The target is a 2'-phosphotransferase from Malacalcyonacea: MASRDNKKHKQRSRNRDPDSDFSRKLTYVLRHNAVGLGMNVDHEGYVNIAEIQTHQLFQRFRPVTKEKLQHVIDIDEKQRFSMLQRADEWFIRANQGHSGDVAAQLVDEKMLTPVLSSKDHPICVHGTDTGAWTKITASGGLSRMGRKHIHMSSQHKGSKEMISGMRKRSNVMIYIDFDKAIAAGIKFYISKNQVILSEGNDQGMIPVEFFKEVKFLD

The starting design is a 69-residue, three-helix minibinder: QIDVEGLSPDEIAQLQLDYAEENFDEEDDQDKAYEFFGELGQEFDGDMPAAYQSFLENNKEEMFEFVAQ

Folding the sequences together gives this model.
Amino acid sequence: MASRDNKKHKQRSRNRDPDSDFSRKLTYVLRHNAVGLGMNVDHEGYVNIAEIQTHQLFQRFRPVTKEKLQHVIDIDEKQRFSMLQRADEWFIRANQGHSGDVAAQLVDEKMLTPVLSSKDHPICVHGTDTGAWTKITASGGLSRMGRKHIHMSSQHKGSKEMISGMRKRSNVMIYIDFDKAIAAGIKFYISKNQVILSEGNDQGMIPVEFFKEVKFLD
Amino acid sequence: QIDVEGLSPDEIAQLQLDYAEENFDEEDDQDKAYEFFGELGQEFDGDMPAAYQSFLENNKEEMFEFVAQ
Repeated sequence: MASRDNKKHKQRSRNRDPDSDFSRKLTYVLRHNAVGLGMNVDHEGYVNIAEIQTHQLFQRFRPVTKEKLQHVIDIDEKQRFSMLQRADEWFIRANQGHSGDVAAQLVDEKMLTPVLSSKDHPICVHGTDTGAWTKITASGGLSRMGRKHIHMSSQHKGSKEMISGMRKRSNVMIYIDFDKAIAAGIKFYISKNQVILSEGNDQGMIPVEFFKEVKFLD
Repeated sequence: QIDVEGLSPDEIAQLQLDYAEENFDEEDDQDKAYEFFGELGQEFDGDMPAAYQSFLENNKEEMFEFVAQ
């Protein structure tokens, strides 16, 4: 018990910046659990903002105005959200990363842009760590592991152009042979915030034979 | 031991949010934990309390492995 009290990480997580806390809840809801919370999600991922504004999960952030939502979207360096107006009502969605019952509502061709060749996006890289790399080689490829998509970056790690698509702690860079994978029938899409997404092959995988290069950093 | 039976979807959601924030510092890792919870919830046909109870009893190591990939 005393040694647990000397660890500071628990206390820090509860004192996080309010805008970060709001955006994390927004991500949780829009990507993963809006349906489980009783919200209506359309086939492009949009939820009426009135449902966010009135839901108990967001009580501490009230009032959740359209302007507050727009502000959070505007300052988000990863550009994870979009809003649009339909018939005087406002709707919000996550641009990518959907799972579970929310993902089941979506149609990729309506939400995302197909990528048909490397000419459009010459870089396709998955960032991971050495522990996960060991499992990737043992299993024979990158697996979506029950998610709707495997996520990849359209930019090298550290690029100023990178918006989203790679975790900060990643130190193993798996470059995908885009043209070879596409020729083999693997479909790729790109999100509004420039994340490359694929369901993989019939087994939900991008096999190691499509790895163009693997770089280990620091 | 947490007794999750009888909790509302909102209460389960807050437990999942708290669990991820307590165990992961990076937002991208926290989001992968949320993804794992959402996929598990679908396996339980949207029964959030049952899914979270199963997570606490059976699926913690699986979630940490999923997040690491």

The target's site includes a helical stretch carrying Arg24, Tyr28, Arg31 and His32, along with loops bearing Leu57, Arg80, Arg147, Arg167 and Arg169. All structures and outcomes here come from a prediction model, so real binding may differ.

What does D31H do to the starting design? The binder's Asp31, in helix 2, forms a salt bridge with the target's Arg31 and a hydrogen bond with its His32. Predicted binding is greatly reduced. The histidine rests against the target's Arg24 and Thr27 instead, and the binder's Glu27 loses Arg24. Giving up a negative charge beside an arginine is the likely cost.

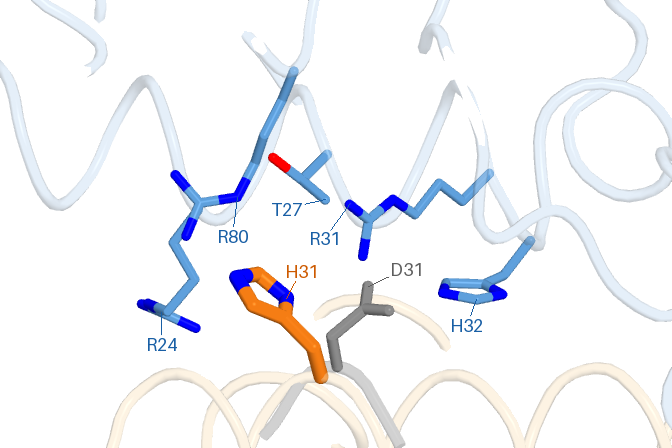
D31H near the target's Arg24, Arg31 and His32, with the old side chain gray, the new one orange and target residues blue. These views use one predicted model apiece and draw its polar contacts as dashes; the text follows the consensus of the predictions, so the two can differ.

How does A13P+E26D+E39F fare? The binder's Ala13 sits against the target's Tyr28 and Leu57, Glu26 lies along Arg169, and Glu39 hydrogen-bonds to the backbone of Gly100. The combination is predicted to be very damaging. Pro13 keeps alanine's contacts, but Asp26 only grazes Arg169 and Phe39 finds no stable partner. Proline may also strain helix 1, though no single change can be blamed.

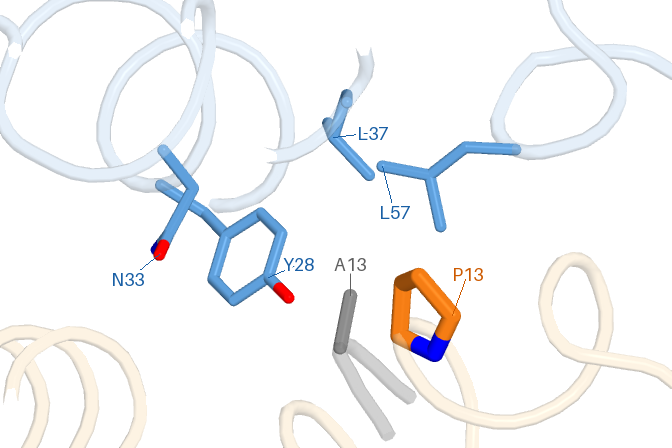
A13P beside the target's Tyr28 and Leu57.

What happens with D29G? The binder's Asp29 pairs with the target's Arg167 and Arg169. By the model, this variant is much less likely to bind. Glycine cannot make those salt bridges, and the binder's Gln69 also loses its backbone hydrogen bond to Arg167. The acid probably anchors this positively charged loop, and glycine may loosen helix 2 as well.

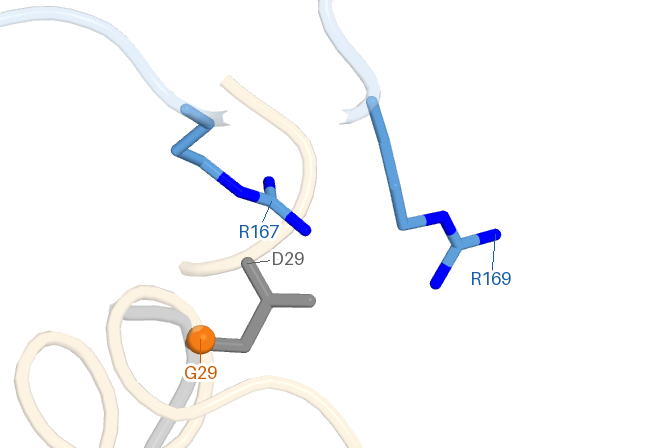
D29G with the target's Arg167 and Arg169.

And D10E+E21D+G41Q? The binder's Asp10 hydrogen-bonds to the target's His55. Its Glu21 pairs with Arg24 but lies near the target's negatively charged Asp21, while its Gly41 has no lasting contact. Predicted binding is improved, and this variant becomes the current lead. Glu10 lies against His55 and Gln56, the binder's new Asp21 pairs with Arg16, and Gln41 hydrogen-bonds to Asn33. Relief of charge repulsion and the added hydrogen bond could both help, but their shares are unknown.

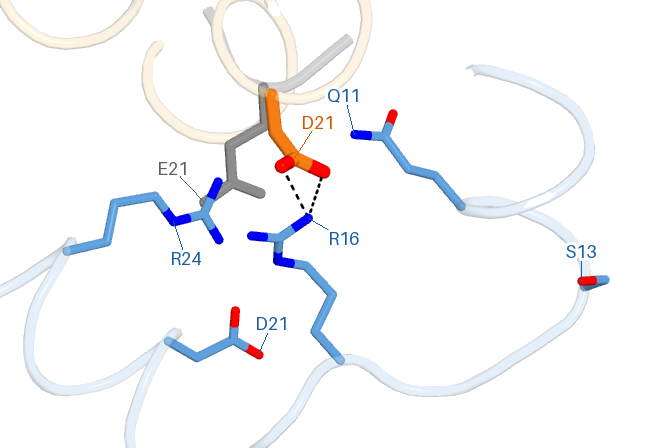
E21D among the target's Arg16, Asp21 and Arg24.

What does E35Q do on that background? The binder's Glu35 touches the target's Ser99 and forms a salt bridge with Arg147. The change is predicted to be advantageous and joins the current lead. Gln35 gives up the salt bridge but fits against His32, Ser99 and Arg147. Elsewhere, the binder's Leu17 gains contact with Arg24 and its Glu39 lets go of Gly100. A neutral amide may be easier to tuck between these residues than a charged group, which is costly to take out of water.

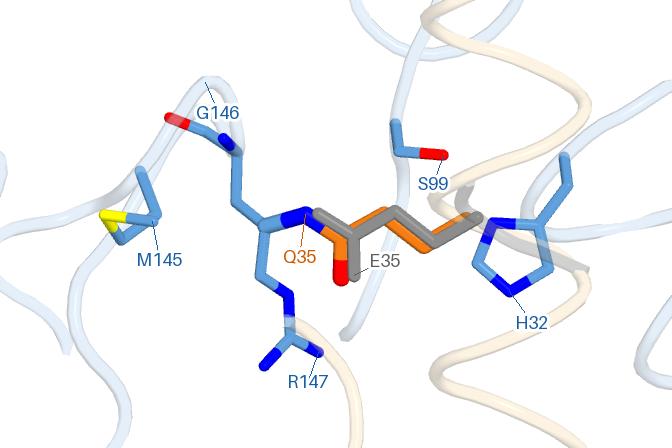
E35Q with the target's His32, Ser99 and Arg147.

Where does D28V+Q30M+Q42F lead? The binder's Asp28 pairs with the target's Lys78, Gln30 only brushes Arg16 and Arg24, and Gln42 hydrogen-bonds to Gly100 and Asp101. Predicted binding is reduced. Val28 and Met30 hardly reach the target, while Phe42 lies on Gly100 and Asp101 without hydrogen bonds. Together, the hydrophobic replacements seem to return too little for the polar contacts lost.

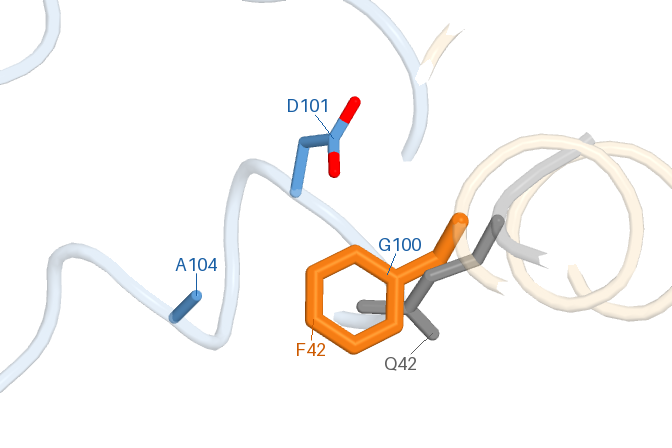
Q42F next to the target's Gly100 and Asp101.

What about A13K? The binder's Ala13 nestles against the target's Tyr28 and Leu57. The change is predicted to be severely damaging. The model cannot place this variant with confidence, so its contacts are unknown. A long, charged side chain plausibly fits poorly in a snug hydrophobic spot.

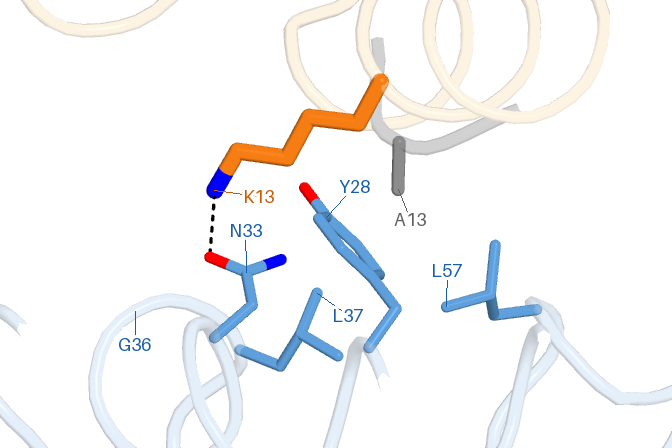
A13K near the target's Tyr28, Leu37 and Leu57.

How does the design respond to E10G? The binder's Glu10 rests on the target's His55 and Gln56. Predicted binding is essentially unchanged, and the current lead keeps Glu10. Glycine makes only glancing contact, while the binder's Asp21 picks up a salt bridge with Arg24 and its Glu27 one with Lys78. The glutamate appears dispensable, perhaps because other contacts compensate.

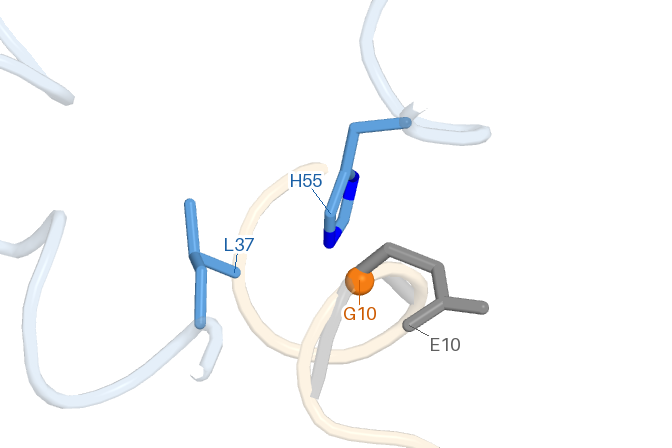
E10G near the target's Leu37 and His55, with the old binder overlaid on the new pose.

And E10V, at the same position? Here valine replaces the binder's glutamate beside the target's His55 and Gln56. The variant is less likely to bind, by the model. Val10 settles against Gln56 and Leu57, and the binder's Ala13 loses Leu57. Since glycine is tolerated, the trouble is probably valine's branched shape disturbing its neighbor's fit rather than the missing charge.

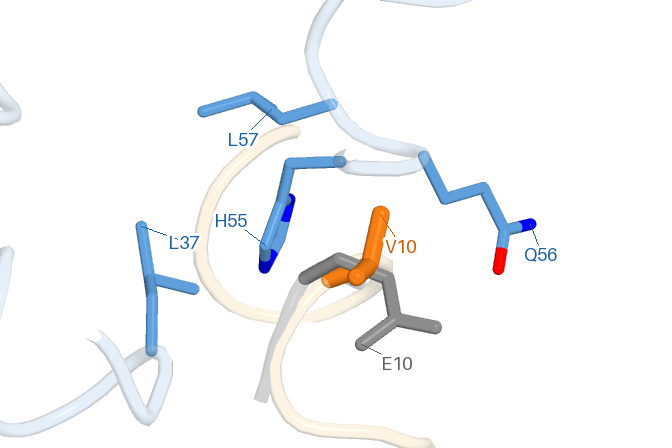
E10V with the target's His55, Gln56 and Leu57.

Does F64K make a difference? The binder's Phe64, in helix 3, has no persistent contact with the target. The change is predicted to be tolerated, with no clear gain, and is not carried forward. Lysine also stays off the interface, which likely explains the indifference.

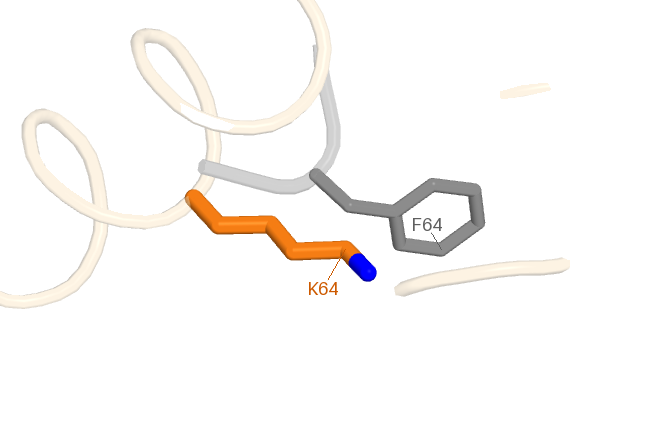
F64K, with no target residue near enough to show.

What comes of E27W? The binder's Glu27 hydrogen-bonds to the target's Ser20 and pairs with Arg80. Predicted binding is reduced. Tryptophan lies against Arg24, Thr27 and Arg80, but both polar links disappear, and the binder's Leu17 loses Arg24. The large ring seems to disturb nearby packing without making up for the charge pair.

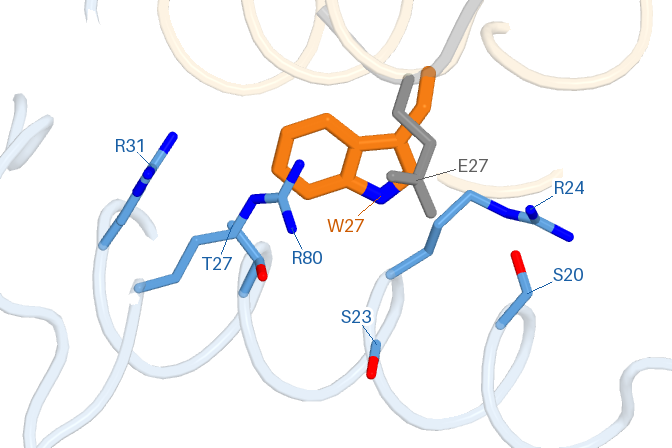
E27W among the target's Ser20, Arg24, Thr27 and Arg80.

What is the effect of D31Q+Q35A+A68V? The binder's Asp31 engages the target's Arg31 and His32, Gln35 fits against His32, Ser99 and Arg147, and Ala68 is barely in contact. By the model, binding becomes far less likely. Gln31 hydrogen-bonds to the target's Thr27, Arg31 and His32 but cannot form a salt bridge. Ala35 scarcely reaches glutamine's partners, and Val68 remains peripheral. The lost charge and the lost packing could each contribute.

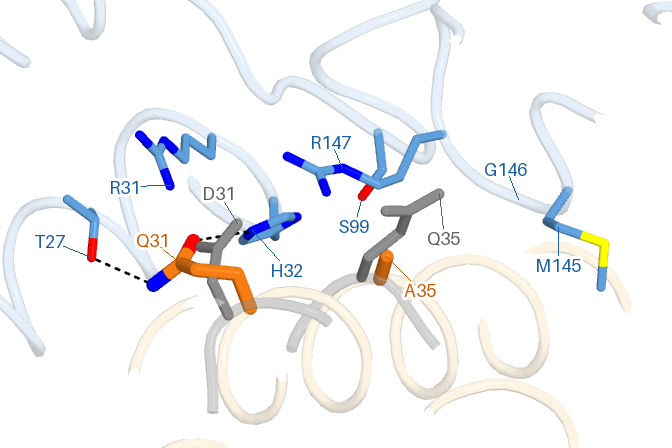
D31Q and Q35A with the target's Arg31, His32, Ser99 and Arg147.

How about E10K+Q14E+Q42E? The binder's Glu10 touches the target's His55 and Gln56, Gln14 hydrogen-bonds to Lys25, and Gln42 to Gly100 and Asp101. This set is predicted to be damaging. Glu14 gains a salt bridge with Lys25, but Glu42 brings a negative charge up to Asp101. Lys10 and Glu14 both touch Leu57, which the binder's Ala13 loses. Repulsion and disturbed packing are both plausible causes.

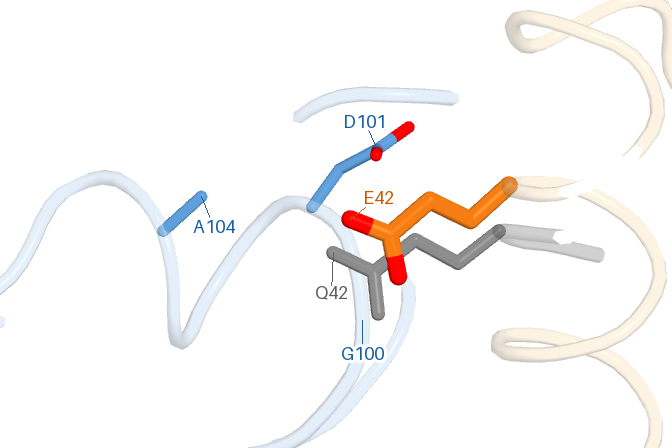
Q42E beside the target's Gly100 and Asp101.

What does D31E do? The binder's Asp31 holds the target's Arg31 by a salt bridge and His32 by a hydrogen bond. Predicted binding stays about the same, so the current lead retains aspartate. Glutamate preserves both links and adds a hydrogen bond to Thr27. Alongside the histidine and glutamine variants, this suggests that charge matters more here than exact length.

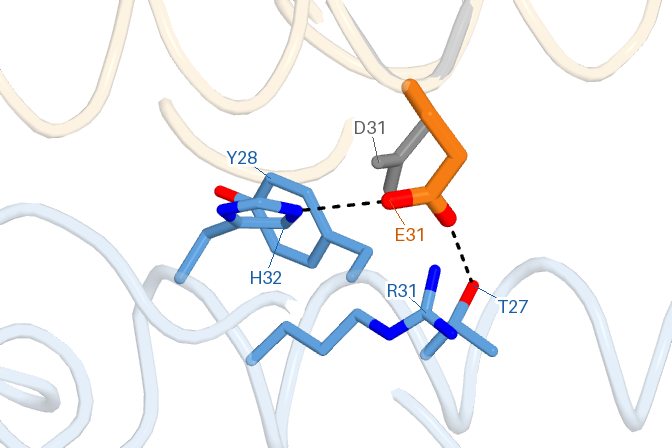
D31E with the target's Thr27, Arg31 and His32, the old binder superimposed on the new pose.

How does D21A+Q42M+M48Q turn out? The binder's Asp21 pairs with the target's Arg16, Gln42 hydrogen-bonds to Gly100 and Asp101, and Met48 rests on Gly36. Predicted binding is sharply reduced. None of the replacements holds a stable contact, the binder shifts position, and its Gln41 loses Asn33. Removing several footholds at once probably unseats it, though their individual importance is unclear.

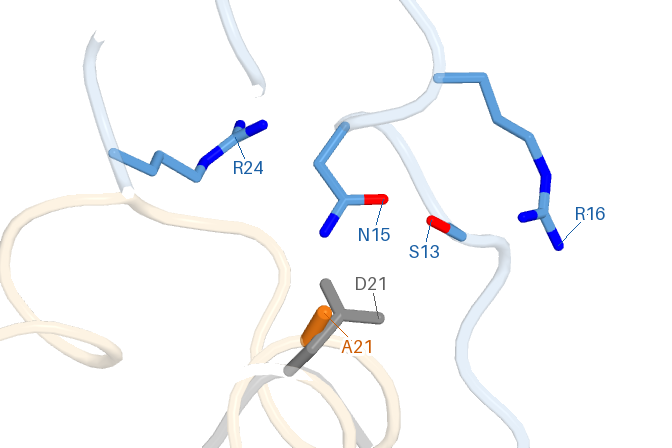
D21A near the target's Arg16 and Arg24.

The best design overall carries D10E+E21D+E35Q+G41Q. Its interface is modelled with confidence, and it is predicted to be far more likely to bind than the starting design: QIDVEGLSPEEIAQLQLDYADENFDEEDDQDKAYQFFGELQQEFDGDMPAAYQSFLENNKEEMFEFVAQ

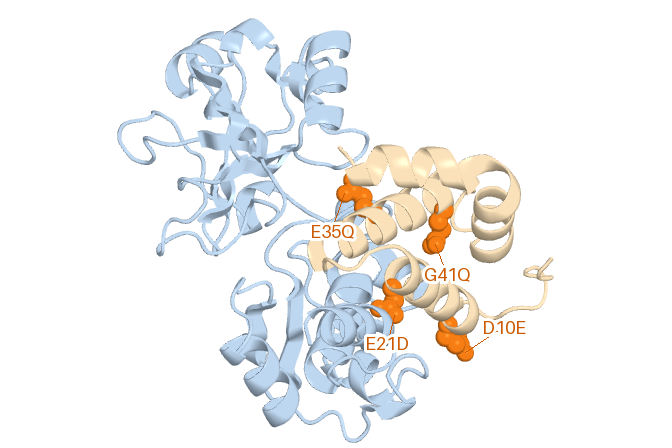
The final complex, with the target pale blue, the binder pale orange and the side chains that differ from the start as orange spheres.

For this target, the predictions favor acids on binder helix 2 facing specific arginines: Asp29 for Arg167 and Arg169, Asp31 or Glu31 for Arg31, and Glu27 for Arg80. Negative charge is not preferred everywhere, since neutral Gln35 does better than glutamate against His32, Ser99 and Arg147.

On helix 1, they favor a small Ala13 against the target's Tyr28 and Leu57, where the binder's Leu17 also sits. Position 10 accepts glutamate or glycine, but fares worse with valine. The binder's Asp21 near Arg16, Gln41 near Asn33 and Gln42 near Gly100 and Asp101 look worth keeping, although each was changed only in combination.

The modelled outcomes argue against lysine at binder position 13, against removing the acids at 27, 29 or 31 and, more tentatively, against trading hydrogen bonds for hydrophobic bulk or placing an acid beside the target's Asp101.